A binder at this site had to reconcile three kinds of chemistry: a strand offering backbone hydrogen bonds, a nonpolar helical patch, and charged side chains close by that are costly to strip of water. The target was an HPr-rel-A system PqqD family peptide chaperone from Sphaerotilaceae, and the binder was a nanobody. All structures and binding effects described here came from computation rather than measurement.

Target sequence: MIHWRLGGLTSLHWQHFDGDWVIYDDGSGQTLAADPVIAGALMALESGCSTLADIEAQVRRDLQIDADGDLNERLADGLAFLSQIGLIEAGAE

Starting nanobody: QVQLVESGGGLAQAGGSLRLSCAASGRTSSVKTYAWFRQPPGKEREFVAAGFFSYGLLYYADSVKGRFTISRDNAKNTVYLQMNSLKPEDTAVYYCAAALRKFALKPEEFDYWGQGTQVTVSS

Structure prediction before any mutation:
């Protein structure tokens, strides 16, 4: 079980527009745009969620998603990408 | 297979805008990553922007943040690069690329490439 956390130097700045988010990381200088699902995953991490299951549960509550059968896979893939670019990291737990 | 054809390049003044188009055809349902790369005169090809559209993610090189936007029109199978606030250093041949793997970012991870379109930004 992977316990995700924001990278040690990650400092996110958020700008909402047109239903999506633009996210700038002050620590690395990286910029991404994310729909509400991936943005919600990052917000869940900021709030203390660490596992895919907890992140998914938080995203479902925040966005009122009950029936999206692909949400787990979308979140798992998104978290892996965020780790690939260094915004989040896997902890040893 | 997937074919990519870029268009919309040309001459722009500094501070101006251009919109590049990349028409994708063939087995496009297999594509997981679309990206724009550019090759400035005398330099190596460099990453500009990636669209992971099925995953709701867009990712940008630091040099273009806040100025360029990657997007897709699913109905037309066309990927765009909207380039605003152009600078002379944006002068390059711009390439559209597609990858069958998720979250491709390095040139060697892309399976299909367009022939490129020239963008020239004068001062």

Numbering runs sequentially along each chain, not by an antibody scheme. In the starting design, the first lead, binder residues 56, 58 and 60 paired through their backbones with target Asp35, Ala33 and Thr31, while CDR2 and CDR3 side chains gathered around target Phe81.

The first design was Tyr59Gln+Phe103Leu. Tyr59, in CDR2, had hydrogen-bonded to target Gln30 and rested against Phe81 and Ile85; Phe103, in CDR3, had contacted target Asp77, Phe81 and Gln84. The mutations left a much weaker predicted binder. No reliable pose emerged, perhaps because two rings had gone from around target Phe81.

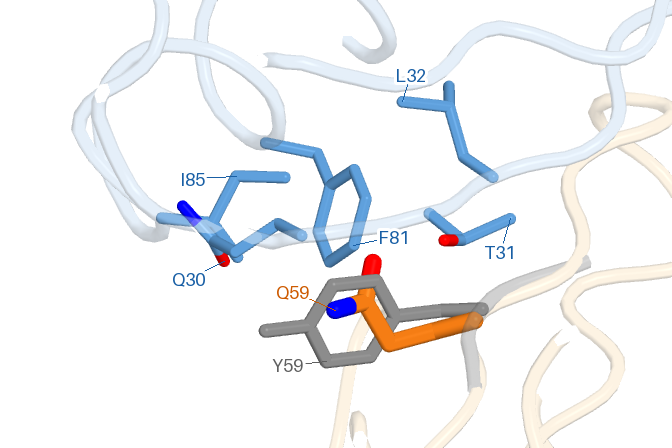
Tyr59Gln overlaid on the earlier pose near target Gln30, Phe81 and Ile85, with the old side chain gray, the new one orange and target residues blue. In every panel, a dashed line is a polar contact in that particular model; the description keeps to bonds found in a majority of the models.

Next came Ser54Gly+Leu58Ala+Lys106Arg. Of the original residues, only Leu58 had steadily engaged the target, at Ala33. So edited, the binder was predicted to bind far more strongly, and it became the current lead. Ala58 kept the backbone bond but gave up the packing, and Gly54 and Arg106 made no steady contact, so the contacts did not explain the gain.

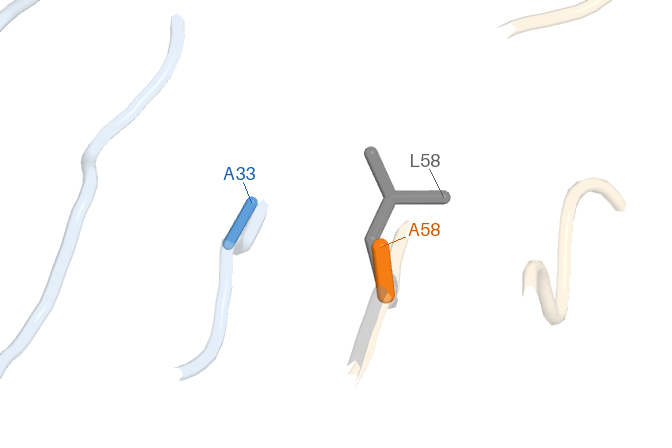
Leu58Ala beside target Ala33.

Phe52Glu+Leu57Phe altered two CDR2 residues: Phe52 had leaned on target Phe81, and Leu57 on target Ala34, Ile38 and Phe81. Predicted binding deteriorated sharply. The complex could not be placed with confidence; a carboxylate beside a nonpolar patch, or crowding by the new ring, could have been responsible.

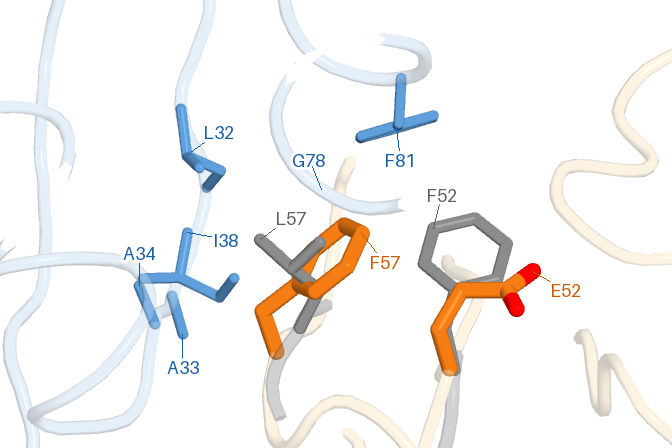
Phe52Glu+Leu57Phe overlaid on the earlier pose near target Ala34, Ile38 and Phe81.

Phe52Met+Leu105Asn replaced the same ring along with a CDR3 leucine that had grazed target Phe81, Gln84 and Ile85. After these mutations, the binder showed a large predicted loss in affinity relative to the current lead. Its pose was uncertain. Methionine lacks a flat aromatic face and asparagine is polar, so either might have covered the patch poorly.

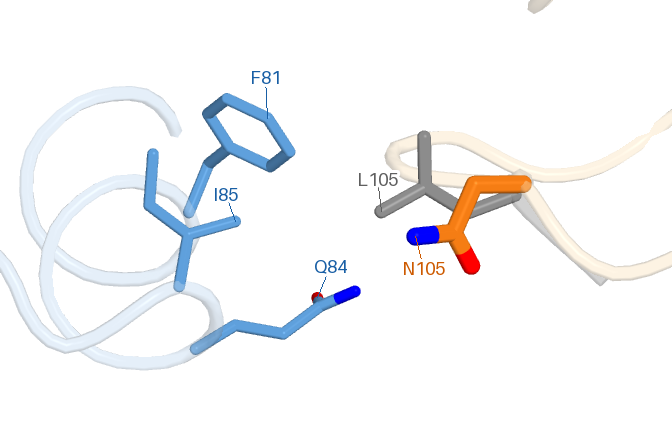
Leu105Asn overlaid on the earlier pose near target Phe81, Gln84 and Ile85.

Phe52Lys+Leu57Phe+Tyr59Leu changed three residues that had all touched target Phe81. The combination left a far weaker binder in the prediction. With no dependable pose, the added charge, added bulk and lost rings could not be told apart as causes.

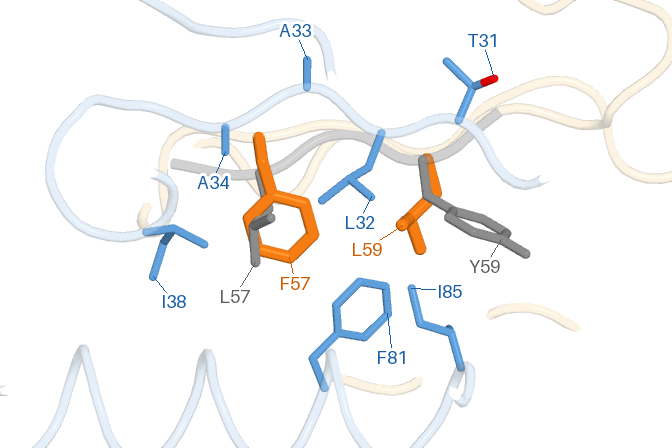
Leu57Phe+Tyr59Leu overlaid on the earlier pose near target Ile38, Phe81 and Ile85.

Tyr59Phe+Phe103Tyr removed a hydroxyl from the ring bonded to target Gln30 and added one to the ring lying on target Asp77 and Phe81. Thus modified, the binder was expected to bind less strongly. Both rings still packed, Phe59 also reached target Leu32, and binder Lys102 gained a salt bridge to target Glu73. However, the Gln30 hydrogen bond disappeared, as did binder Tyr55's packing on target Asp77, and these losses plausibly outweighed the gains.

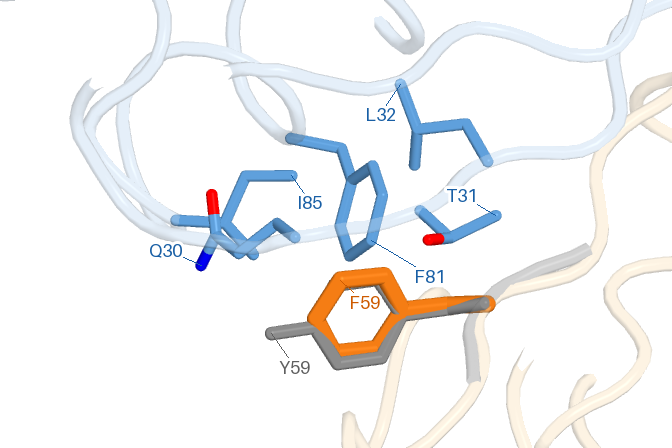
Tyr59Phe among target Gln30, Leu32, Phe81 and Ile85.

In Phe52Tyr+Tyr55His+Leu105Phe, the original residues had respectively met target Phe81, met target Asp77 and skimmed the patch. For this variant, computed binding declined. Tyr52 retained its packing and His55 hydrogen-bonded to target Asp77, but Phe105 remained peripheral and binder Lys102 stopped packing on that aspartate. An exposed hydrogen bond, competing with water, may have been worth little.

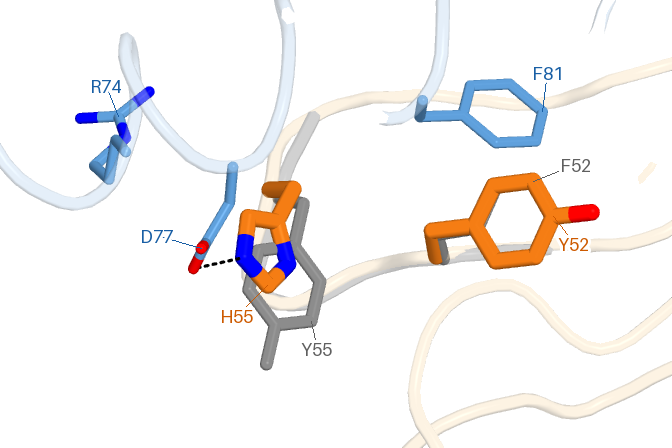
Phe52Tyr+Tyr55His near target Arg74, Asp77 and Phe81.

Tyr55Asp+Leu57Met exchanged the ring on target Asp77 and the leucine against target Ala34, Ile38 and Phe81. The binder then showed a predicted gain in affinity and became the current lead. Met57 additionally reached target Leu32, and the backbone of Asp55 bonded to target Arg74. Methionine's flexible reach and the new bond may have offset both the like charge near target Asp77 and the loss of binder Lys102's packing there.

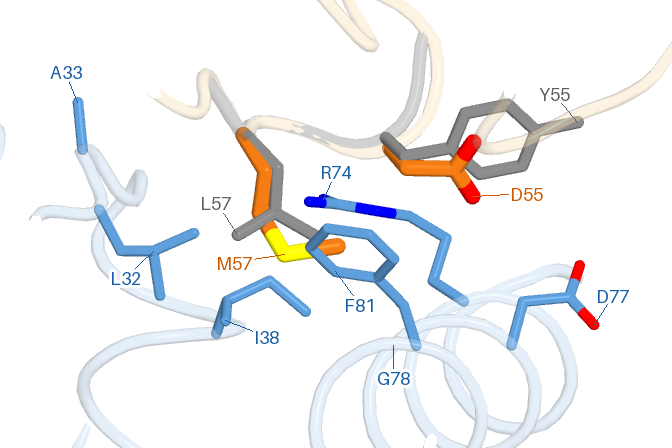
Tyr55Asp+Leu57Met near target Leu32, Ile38, Arg74, Asp77 and Phe81.

Phe52Ser+Leu105Val shortened one residue that had rested on target Phe81 and another that had only brushed it. The pair left a much weaker modelled binder. No convincing pose remained, consistent with too little nonpolar surface to cover that ring.

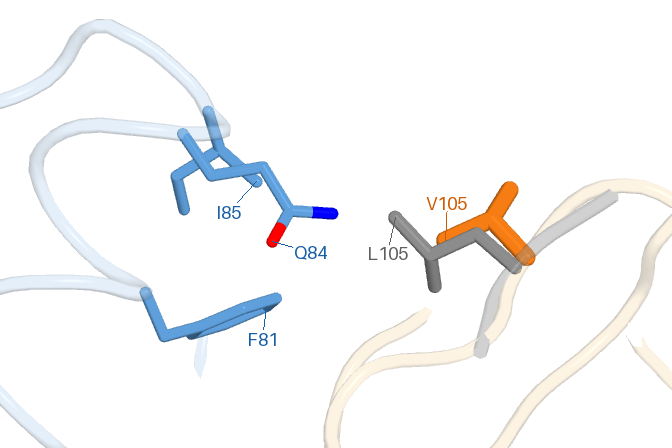
Leu105Val overlaid on the earlier pose near target Phe81, Gln84 and Ile85.

Phe52Leu+Phe103Met replaced two rings bordering target Phe81, the second also touching target Asp77. With these mutations, the nanobody was predicted to bind far less strongly. Its placement became unreliable although both substitutes were hydrophobic, suggesting that aromatic shape mattered.

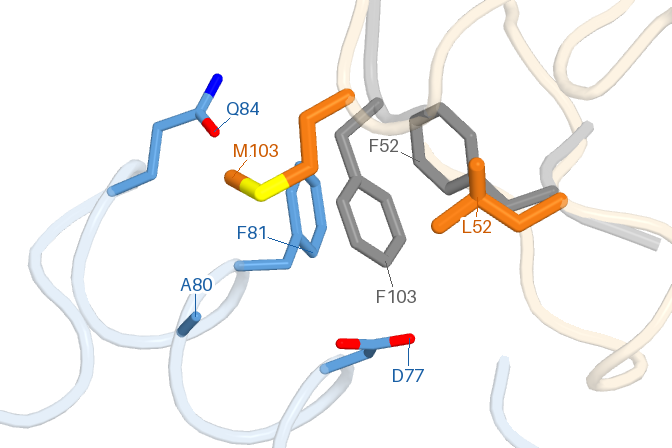
Phe52Leu+Phe103Met overlaid on the earlier pose near target Asp77, Phe81 and Gln84.

Asp55Tyr+Gly56Leu+Met57Asn rewrote a stretch that had bonded to target Arg74 and Asp35 and nestled against target Leu32, Ile38 and Phe81. Expected binding deteriorated greatly. No pose could be trusted. Leucine may have resisted a backbone shape open to glycine, or asparagine may have suited the nonpolar surroundings badly.

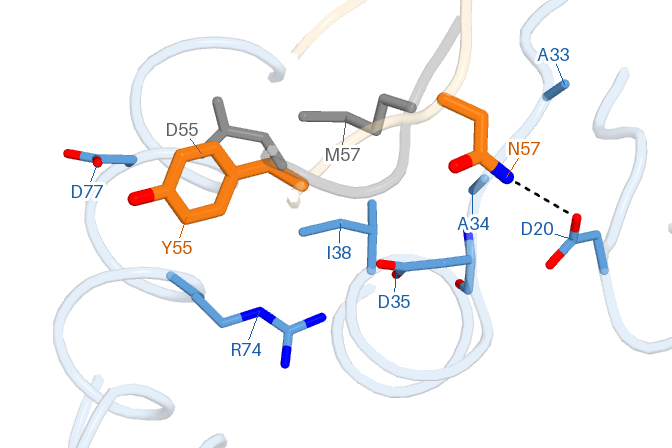
Asp55Tyr+Met57Asn near target Asp35, Ile38, Arg74 and Asp77.

Gly54Leu+Leu105Val involved two marginal residues, one near target Arg74 and the other near target Phe81, Gln84 and Ile85. After the change, predicted affinity fell far below that of the current lead. Leu54 stayed marginal and Val105 lost steady contact. Such small differences hardly explained the drop, though the loop may have needed glycine's freedom.

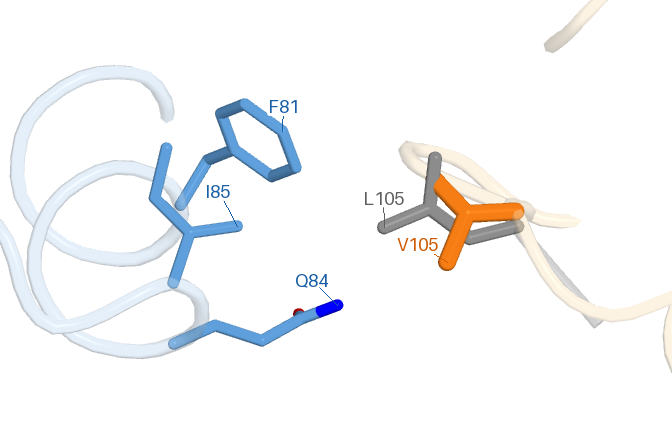
Leu105Val near target Phe81, Gln84 and Ile85.

Met57Ala+Tyr59Val trimmed side chains that had together spanned target Gln30, Leu32, Ala34, Ile38, Phe81 and Ile85. It left a much weaker predicted binder. The pose was unresolved, probably because short side chains could not fill the space between strand and helix.

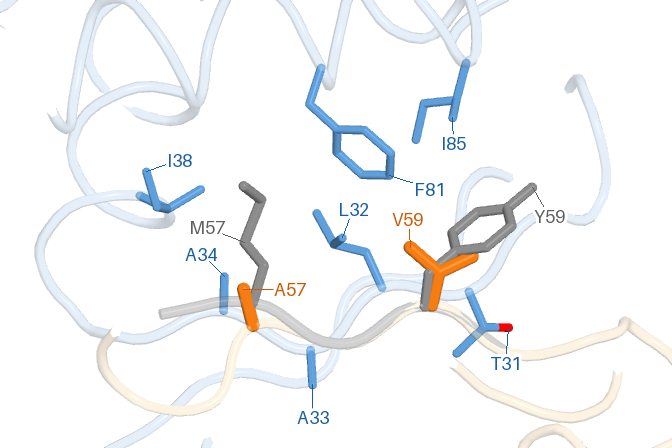
Met57Ala+Tyr59Val overlaid on the earlier pose near target Leu32, Ile38, Phe81 and Ile85.

Gly54Phe+Tyr59Lys changed the glycine skirting target Arg74 and the tyrosine on target Gln30, Phe81 and Ile85. So altered, the binder was computed to bind far less strongly. It found no credible pose; loop strain or a charge against the nonpolar patch could account for this.

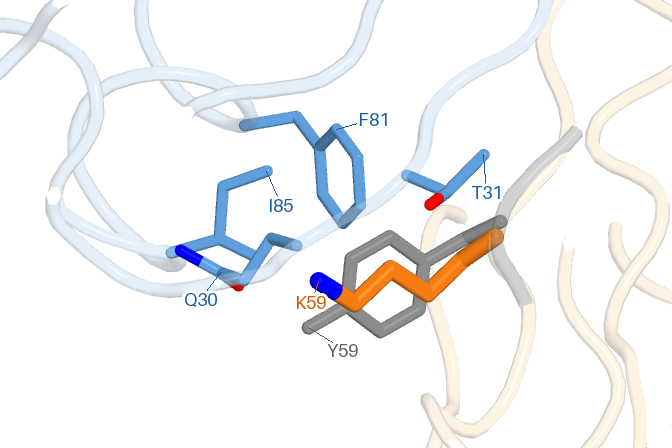
Gly54Phe+Tyr59Lys is represented by Tyr59Lys, overlaid on the earlier pose near target Gln30, Phe81 and Ile85.

Asp55Leu+Phe103Tyr replaced the aspartate near target Arg74 and Asp77, and the ring on target Asp77 and Phe81. For this design, predicted binding worsened sharply. Yet Leu55 kept the backbone bond, Tyr103 kept the packing, and binder Lys102 gained a salt bridge to target Glu73. The contacts offered no explanation, though leucine may have been ill suited to its charged neighbors.

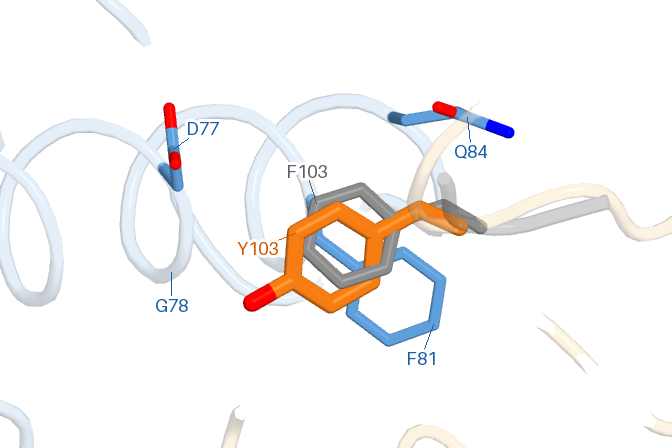
Phe103Tyr near target Asp77, Gly78, Phe81 and Gln84.

Asp55Gln+Phe103Tyr revisited the same aspartate, bonded to target Arg74, and the same ring on target Asp77 and Phe81. Afterward the binder showed a predicted gain in affinity and became the current lead. The Arg74 bond persisted, while Tyr103 added target Gly78, binder Met57 reached target Leu82, and binder Lys102 bridged to target Glu73. Only residue 55 distinguished this design from the preceding one, so glutamine was favored over leucine, probably as a polar group among charges. The contribution of Tyr103 was never isolated.

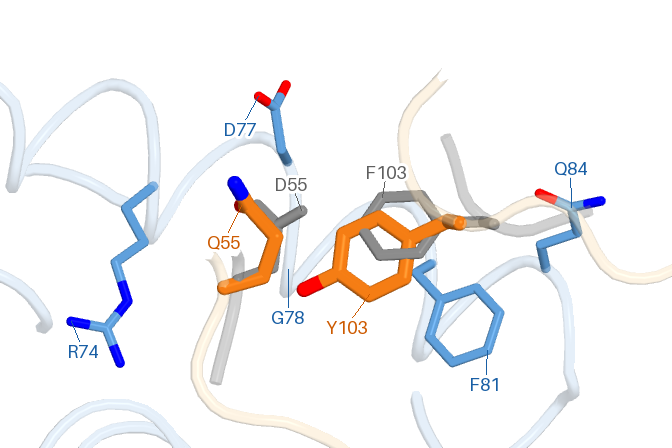
Asp55Gln+Phe103Tyr near target Arg74, Asp77, Gly78 and Phe81.

The best design overall thus carried Ser54Gly+Tyr55Gln+Leu57Met+Leu58Ala+Phe103Tyr+Lys106Arg. It had a confidently modelled interface and was predicted to bind far better than the start.

Final nanobody: QVQLVESGGGLAQAGGSLRLSCAASGRTSSVKTYAWFRQPPGKEREFVAAGFFGQGMAYYADSVKGRFTISRDNAKNTVYLQMNSLKPEDTAVYYCAAALRKYALRPEEFDYWGQGTQVTVSS

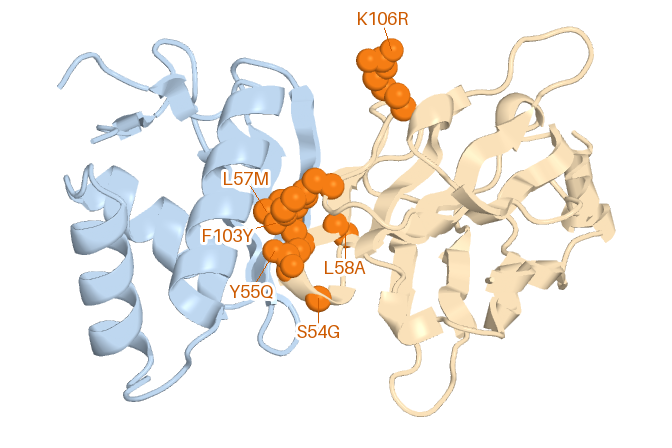
The final complex, with the target pale blue, the binder pale orange and side chains differing from the start as orange spheres.

The predictions favored a binder that paired its backbone with the target strand through Gly56, Ala58 and Tyr60, and enclosed target Phe81 with Phe52, Tyr59 and an aromatic residue at 103. Tyrosine at 59 also satisfied target Gln30, while flexible, nonpolar Met57 reached target Leu32, Ile38 and Leu82, with Leu105 at the rim. On the charged side, they favored neutral, polar Gln55 near target Arg74, and Lys102 facing target Glu73 and Asp77. Although mutations always came in groups, the predictions argued against nonaromatic residues at binder positions 52, 59 and 103, bulk at 54 or 56, small or polar residues at 57, and leucine at 55.